User: The target is Sm protein F: MATIPVNPKPFLNNLTGKPVIVKLKWGMEYKGYLVSVDSYMNLQLANTEEYIEGQFTGNLGEILISQVLFHCLYL

The starting antibody Fv, numbered sequentially along each chain: VH: EVQLVQSGAEVKKPGASVKVSCKASGYTLTRYFIHWVRQAPGQGLEWIGGIIPADGETKYRQKFQGRVTMTADTSTSTVYMELSSLRSEDTAVYYCARLPLIFIRGRDPTAFDVWGQGTLVTVSS VL: DVQVTQSPSSLSASVGDRVTITCRSSQSLLTVFGLIYFSWYLHKPGKAPQLLIYEASKRASGVPDRFSGSGSGTDFTLTISSLQPEDFATYYCMQNYILPITFGQGTKVEIK

Here is the predicted structure of the unmutated complex.
């Protein structure tokens, strides 16, 4: 029943080294491997693909995403 | 060509408000923060606050909280900063500057790479 | 708030001189990512600030290689290896890791 609340550090640390999809509030998605999470919940992704409105728009490689930007994280 | 173009100089009396515009061109406004920085005569650079134009979310330096409002109109690619209850010490040149929302390693600077030309706001009686 | 203390506040130099400007932050700016949210700007009266160095040591596009930066924790340095006439300006460092964004007080580089 209950959705897991966004628990910033321990939940994200368990995903380090795993594939993730990060969705932003306005619909951009970043699919890549979670490399690290910092104390301010900024995310580092590797081998990152960008999708806008479901369409592949490019390989970005390594990116940093501010914690204020992401909407949800899964896979 | 990437540009931020600001509105012209303003002269205001104490207690008034000023609203400065910053129009973006040559890039996708919604992929960047817009921040505002000012410089009073003889002083250094001072950060005022910033906005995410994509959703209107703002963060302000505490000393300006309650006096500053930042807004964005994505249809015109323009961001605004309004400062109210003006005092003589608010006399300054006001700059807008952009910062990426997502930093692509090797492409994006983690810094203000493009600035507006500045808007002089003078507060005097 | 992260305090950024810049020194010197001013200096006089001649064309061709080596100039060194330092900033110290009140907290380490080294991230677990290995990125450093620290940058240097050049500012001339009547003009917008110009980005010189980002990530402590990376030159921005179009910036001459006489400008170099270093630092990784709390101590940061901008060096101009051979000062040119167009380099007489005020220089600012900035951190943008922790809000509020803070600048050093500035270093005015004047012609001797």
């Amino acid at each position: 029943m209950a959705t897991i609340p966004v628990n910033p550090k321990p939940f994200l640390n368990n995903l380090t080294g795993k594939p993730v999809i990060v969705k932003l509030k306005w619909g951009m998605e970043y699919k890549g491997y979670l490399v690290s999470v910092d104390s301010y919940m900024n995310l580092q992704l590797a081998n990152t693909e960008e999708y806008i409105e479901g369409q592949f728009t490019g390989n970005l490689g390594e990116i940093l995403i501010s914690q204020v930007l992401f909407h949800c994280l899964y896979l | 060509e990437v540009q931020l173009v600001q509105s012209g100089a303003e002269v205001k009396k104490p207690g008034a408000s000023v609203k400065v515009s910053c129009k973006a061109s040559g890039y996708t406004l919604t992929r960047y923060f817009i921040h505002w920085v000012r410089q009073a005569p003889g002083q250094g650079l001072e950060w005022i606050g910033g906005i995410i134009p994509a959703d209107g979310e703002t963060k302000y330096r505490q000393k300006f909280q309650g006096r500053v409002t930042m807004t964005a109109d994505t249809s015109t690619s323009t961001v605004y900063m309004e400062l109210s209850s003006l005092r003589s010490e608010d006399t300054a040149v006001y700059y807008c500057a952009r910062l990426p929302l997502i930093f692509i390693r090797g492409r994006d600077p983690t810094a203000f790479d493009v600035w507006g030309q500045g808007t002089l706001v003078t507060v005097s009686s | 708030d992260v305090q950024v203390t810049q020194s010197p506040s001013s200096l006089s130099a001649s064309v061709g001189d080596r100039v060194t400007i330092t900033c110290r932050s009140s907290q380490s700016l080294l991230t677990v990512f290995g990125l450093i949210y620290f940058s240097w700007y050049l500012h001339k009266p009547g003009k917008a600030p110009q980005l010189l160095i980002y990530e402590a040591s990376k030159r921005a596009s179009g910036v001459p290689d006489r400008f170099s930066g270093s630092g990784s924790g709390t101590d940061f340095t901008l060096t101009i290896s051979s000062l040119q006439p167009e380099d007489f300006a005020t220089y600012y460092c900035m951190q943008n890791y922790i809000l509020p964004i803070t600048f050093g007080q500035g270093t005015k580089v004047e012609i001797k």

Model: All structures and outcomes discussed here are a model's predictions, plausible but untested by experiment.

User: What does VH F103I + VL L35I do in the first round?

Model: Both original residues rest against target L64, with which VH F103 also forms a backbone hydrogen bond. Predicted affinity increases, and this becomes the parent sequence. Those contacts persist, while VH I102 gains target Y30 and VH R105 reaches target L64. The isoleucines may let their neighbours settle closer, though neither can be credited alone.

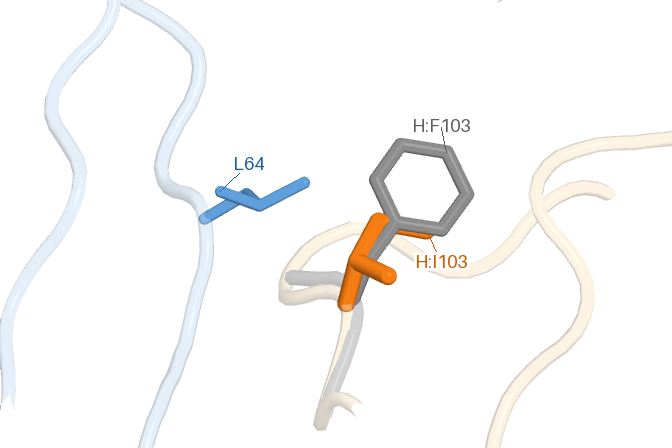
VH F103I beside target L64, with the old side chain gray, the new one orange and the target blue. These views use one predicted model apiece and draw its polar contacts as dashes; the text counts only contacts that most of the models share.

User: What about VH F33R + VH E57D?

Model: VH F33 lies against target L69, and VH E57 grazes target K25. The variant scores below the parent sequence. Arginine only brushes target S66, V68 and L69, aspartate makes no lasting contact, and VL Y97 loses its hydrogen bond to target D38. A charge probably suits this hydrophobic patch poorly, and the shorter acid may lack reach.

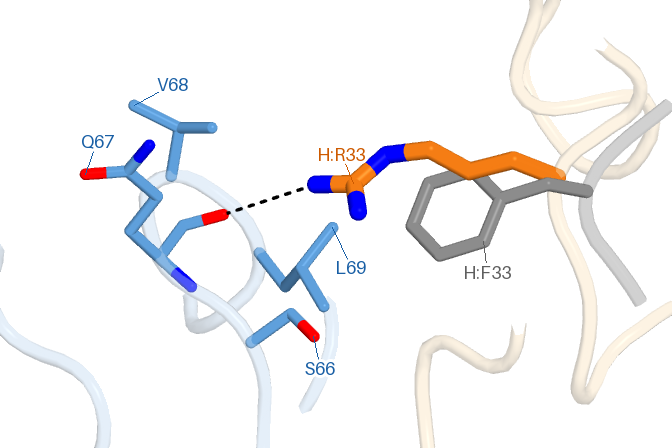
VH F33R with target S66, Q67, V68 and L69.

User: And VH I103F + VL F33I?

Model: VH I103 pairs with target L64, while VL F33 spreads over target S36, V37, D38, N42, L43, Q44 and L64. Predicted affinity decreases. VH F103 keeps the pairing, but VL I33 reaches only target S36 and V37, and VH R105 loses its salt bridge to target E62. Isoleucine seems unable to cover these strands as a flat ring does.

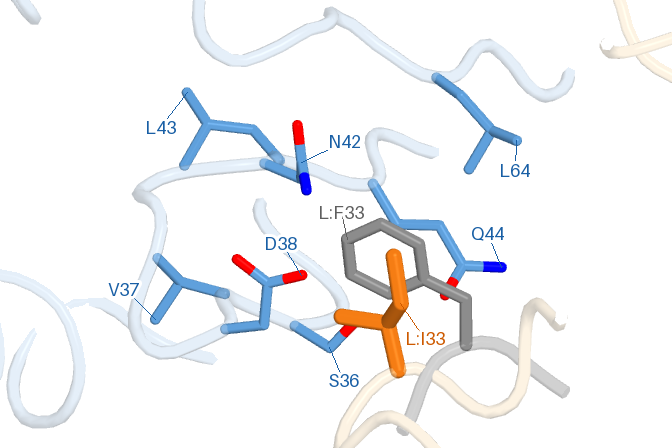
VL F33I with target S36 to D38, N42 to Q44, and L64.

User: How does VL F33W + VL Y97F fare?

Model: VL F33 covers that same patch, and VL Y97 touches target Y40 and hydrogen-bonds to target D38. Predicted affinity is far lower. No reliable binding arrangement emerges, so crowding by tryptophan and loss of the tyrosine hydroxyl are only possible causes.

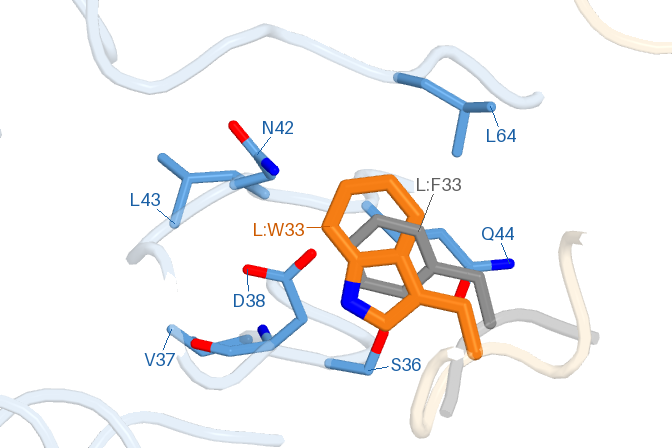
VL F33W amid target residues including D38, N42, Q44 and L64.

User: What happens with VH R31I + VH A54Y?

Model: VH R31 forms a salt bridge with target E50, and VH A54 sits against target W26. The pair is predicted to be very harmful, and the model cannot place the antibody with confidence. Removing the charge or adding bulk beside the tryptophan could be responsible.

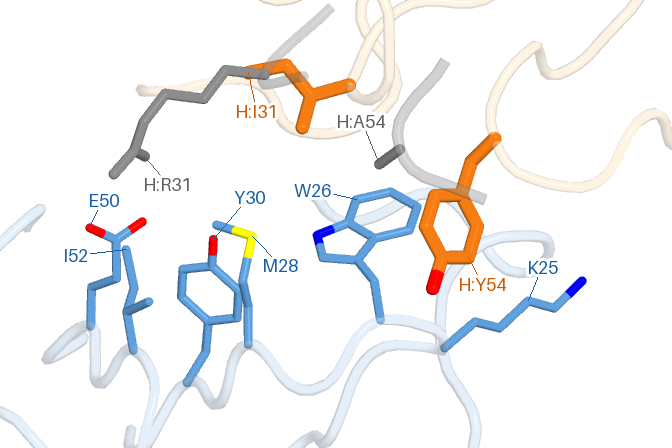
VH R31I + VH A54Y near target W26, M28 and E50.

User: What about VH I103P + VL I98L?

Model: VH I103 meets target L64, and VL I98 meets target Y40. Predicted affinity is lower. Both contacts survive, as does the backbone bond, and VH I102 gains target L69, but the salt bridge from VH R105 to target E62 disappears. Proline may constrain the loop unfavorably.

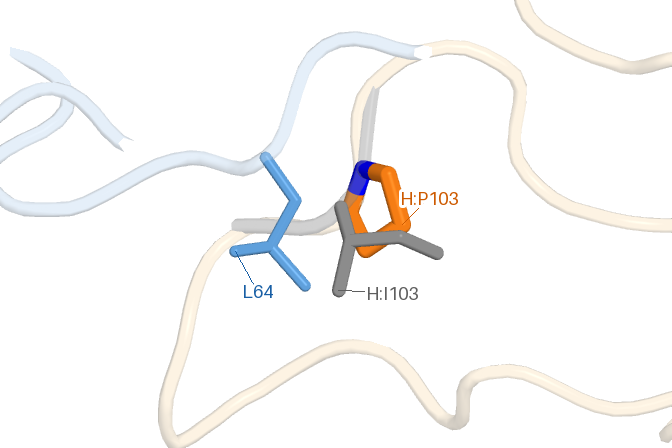
VH I103P beside target L64.

User: And VH I102W + VH I103F?

Model: VH I102 nestles among target Y30, I63 and I65, next to where VH I103 pairs with target L64. This scores far below the parent sequence, with no dependable structure to inspect. Tryptophan may be too large for the site, though the accompanying reversion could contribute.

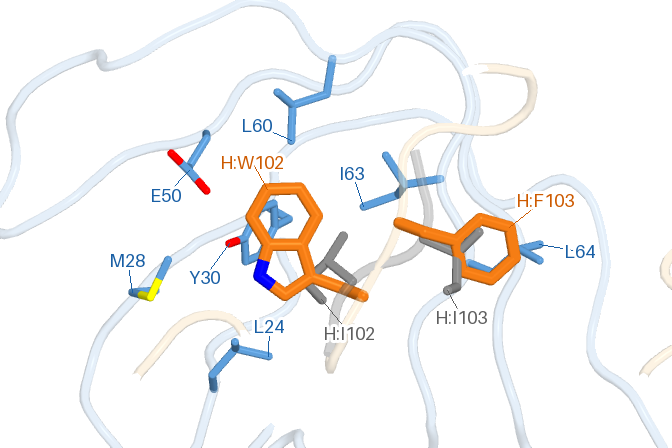
VH I102W + VH I103F overlaid on the parent's pose, near target Y30, I63 and L64.

User: What does VH A54I + VL I35F do?

Model: VH A54 touches target W26, and VL I35 touches target L64. The pair is predicted to be harmless but no better, so the parent sequence stays. Both contacts remain, VL F35 adds target E62, and hydrogen bonds appear elsewhere to target W26 and Q44. However, VH L101 leaves target W26, and VH I103 and R105 lose side-chain contact with target L64. Gains and losses plausibly cancel.

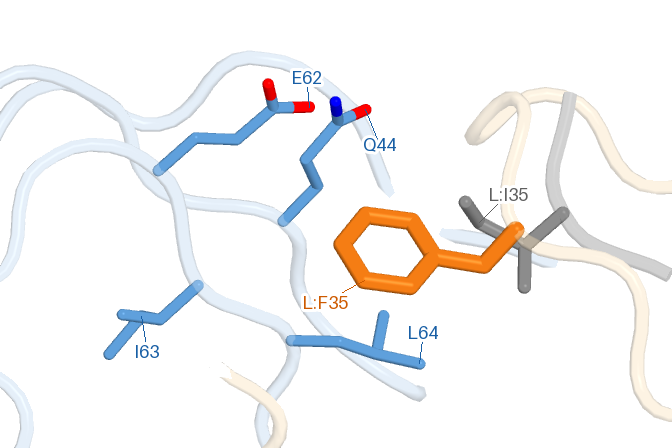
VL I35F with target Q44, E62, I63 and L64.

User: How about VL F33L + VL I35L?

Model: VL F33 spans the strands around target D38 and N42, and shares target L64 with VL I35. Predicted affinity decreases. VL L35 retains its contact, but VL L33 touches only target V35, S36 and Q44. Again, an aliphatic side chain appears to replace the ring poorly.

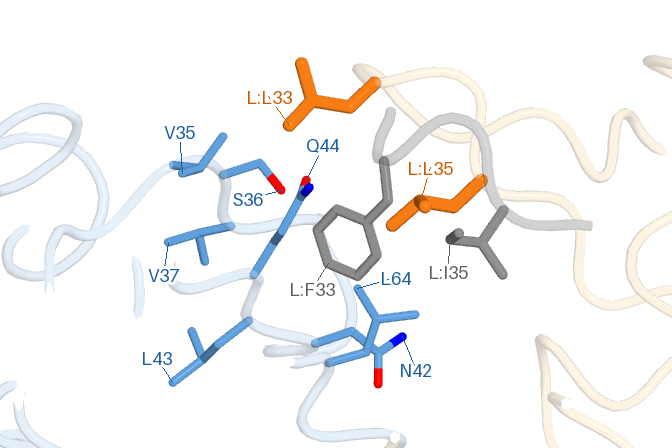
VL F33L + VL I35L near target V35, S36, Q44 and L64.

User: What comes of VH L101V + VL I98L?

Model: VH L101 contacts target W26 and L69, and VL I98 contacts target Y40. The substitutions are predicted to be harmful. VL L98 keeps its partner, but the antibody shifts: VH V101 trades target L69 for C72 and a backbone bond to S66. Despite other new contacts, VH I102 loses target I63 and VH R105 loses its salt bridge. Leucine's longer reach may help keep the loop seated.

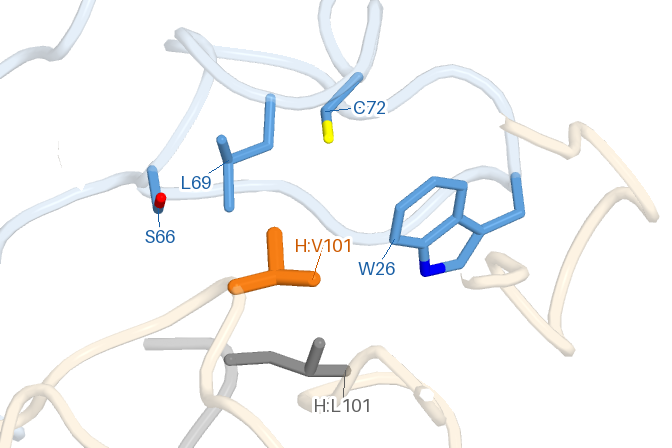
VH L101V with target W26, S66, L69 and C72.

User: And VH I102L + VH R105N?

Model: VH I102 fits against target Y30, I63 and I65. VH R105 touches target L64 and holds target E62 by a backbone bond and a salt bridge. Predicted affinity decreases sharply, and the modelled complex is too uncertain to read. Altered branching or the lost charge might explain it.

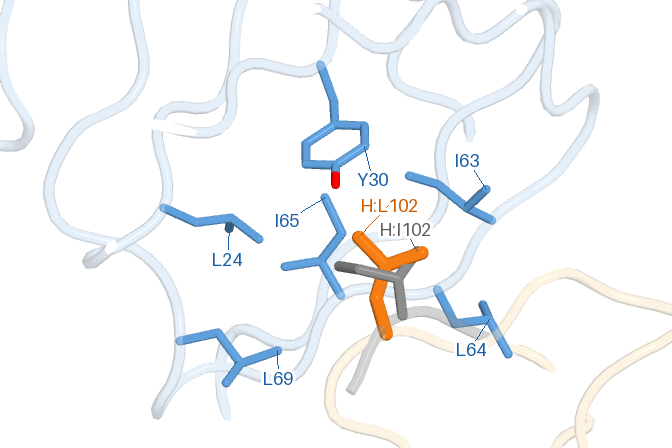
VH I102L near target Y30, I63 and I65.

User: What about VH R105K + VL I101P?

Model: VH R105 engages target E62 and L64, whereas VL I101 has no consistent target contact. This scores above the parent sequence and replaces it. Lysine keeps the backbone bond and salt bridge but leaves target L64, proline stays off the target, and VL F33 loses target V37. These contacts do not explain the gain.

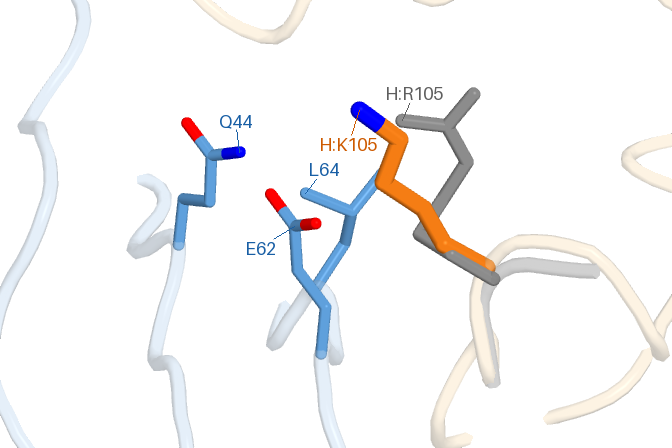
VH R105K with target Q44, E62 and L64.

User: How does VH I104K + VL Y37F fare?

Model: VH I104 leans on target L60, while VL Y37 only skims target L64. The pair is predicted to be helpful and is carried forward. Lysine still meets target L60, presumably through its hydrocarbon stem, VL F37 settles onto target L64, and VH R31 gains target M28. Dropping the hydroxyl may suit the leucine surface, though this round does not separate the substitutions.

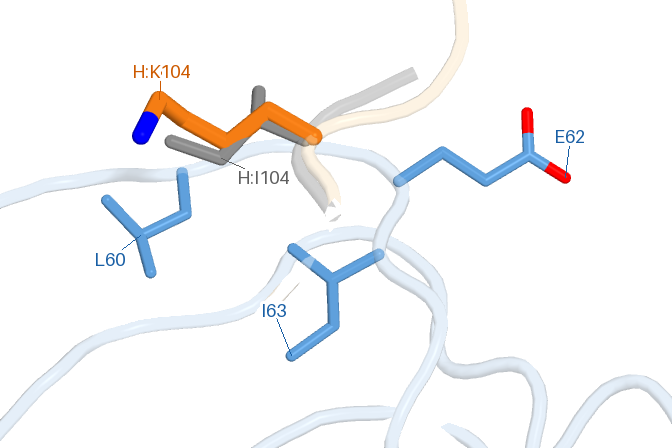
VH I104K with target L60, E62 and I63.

User: What happens with VH F33Q + VH A54M?

Model: VH F33 now covers target V68 and L69, and VH A54 adjoins target W26. Predicted affinity is much lower. Glutamine touches target F70 instead, and methionine meets target W26 and M28, while VH R31 loses target M28 and VH I52 loses target L69. Removing the ring probably weakens packing on the helix, and methionine may displace a neighbour.

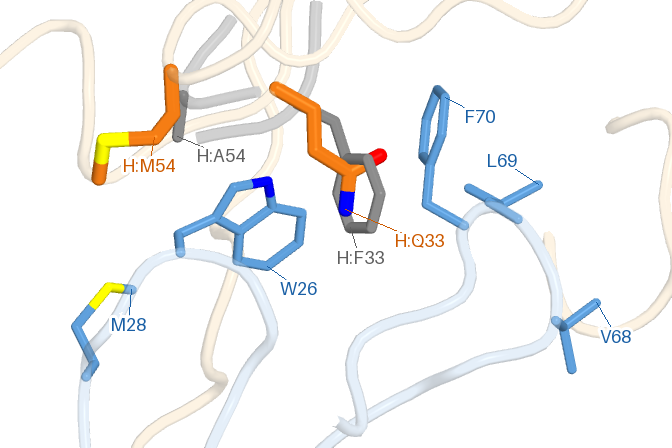
VH F33Q + VH A54M with target W26, M28, V68, L69 and F70.

User: And VH K105P + VL F33I?

Model: VH K105 bonds to target E62, and VL F33 lies across target D38, N42, L43, Q44 and L64. The variant scores far below the parent sequence and has no trustworthy placement. Proline lacks both the charge and the backbone NH, which may compound the loss of the ring.

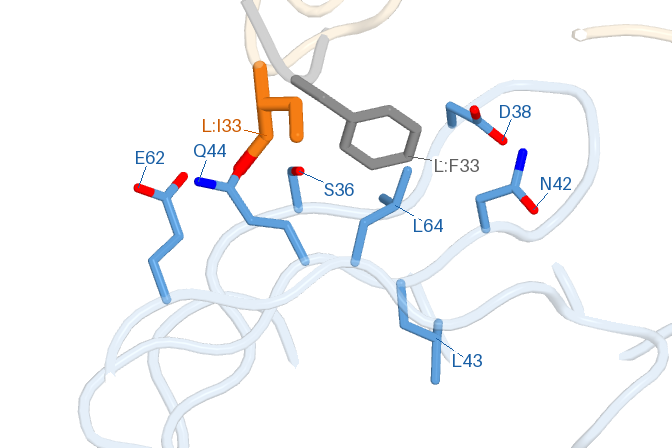
VL F33I near target D38, N42, L43, Q44 and L64.

User: What does VH I103W + VL Y97R do?

Model: VH I103 pairs with target L64, and VL Y97 engages target D38 and Y40. Predicted affinity decreases. Tryptophan preserves the pairing, and arginine touches target Y40 but lacks the hydrogen bond to target D38. VL I98 also loses target Y40, and VH F33 loses target V68. Tyrosine's geometry may matter more here than a complementary charge.

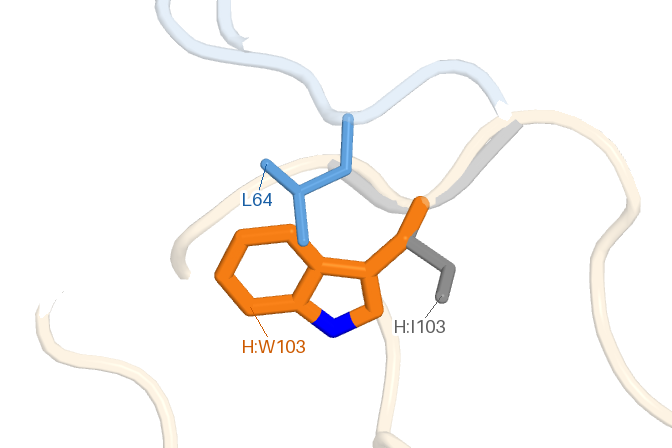
VH I103W beside target L64.

User: What about VH E57Y + VH I102F?

Model: VH E57 forms a salt bridge with target K25, and VH I102 sits among target Y30, I63 and I65. This is predicted to be very harmful. Tyrosine exchanges the bridge for contact with target V68. Phenylalanine adds target L69, but VH F33 loses it, and VH I52 and A54 lose target W26. The missing charge and the larger rings may both disturb the fit.

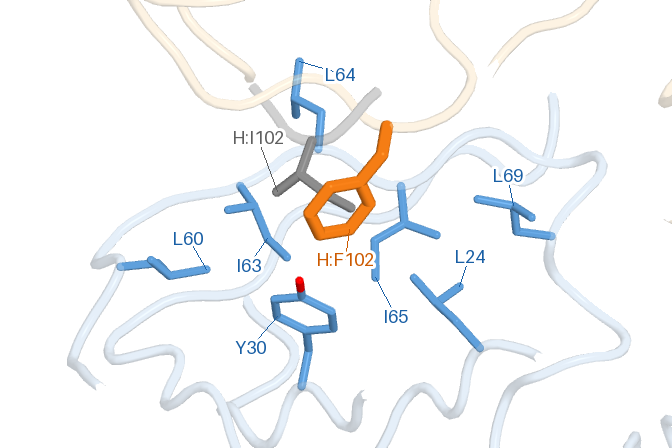
VH I102F near target Y30, I63, I65 and L69.

User: Which design is best overall?

Model: It carries VH F103I + VH I104K + VH R105K + VL L35I + VL Y37F + VL I101P, with a confidently modelled interface and far higher predicted affinity than the start: VH: EVQLVQSGAEVKKPGASVKVSCKASGYTLTRYFIHWVRQAPGQGLEWIGGIIPADGETKYRQKFQGRVTMTADTSTSTVYMELSSLRSEDTAVYYCARLPLIIKKGRDPTAFDVWGQGTLVTVSS VL: DVQVTQSPSSLSASVGDRVTITCRSSQSLLTVFGIIFFSWYLHKPGKAPQLLIYEASKRASGVPDRFSGSGSGTDFTLTISSLQPEDFATYYCMQNYILPPTFGQGTKVEIK

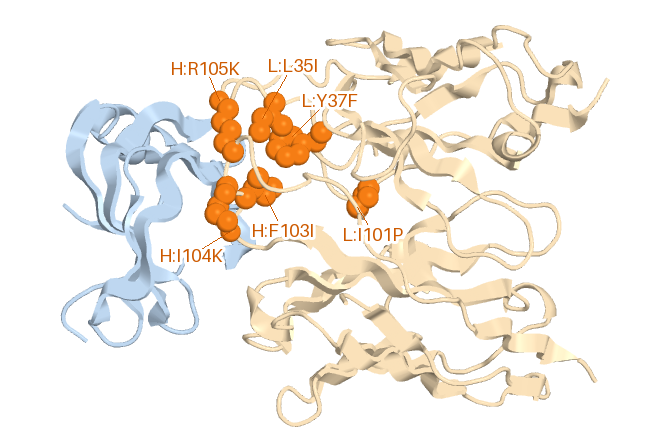
The final complex, with the target pale blue, the binder pale orange and side chains that differ from the start as orange spheres.

User: What does this target want from a binder?

Model: The predictions favor a VH CDR3 whose backbone pairs with target L64 and E62 through positions 103 and 105. Around that pairing, they favor leucine at VH 101, isoleucine at VH 102 and 103, a hydrocarbon stretch at VH 104 against target L60, and a positive charge at VH 105.

On one flank, they favor VL F33 across the strands, hydrophobic VL 35 and 37 against target L64, and VL Y97 and I98 at target Y40, with the tyrosine bonded to target D38. On the other, they favor VH F33 on the helix, hydrophobic VH 52 and 54 at target W26, VH R31 opposite target E50, and acidic VH 55 and 57 near target K25.

Because substitutions come in pairs, individual preferences remain inferences. Still, the predictions argue against replacing F33 in either chain, enlarging or reshaping VH I102, putting proline at VH 103 or 105, or giving up the salt bridges.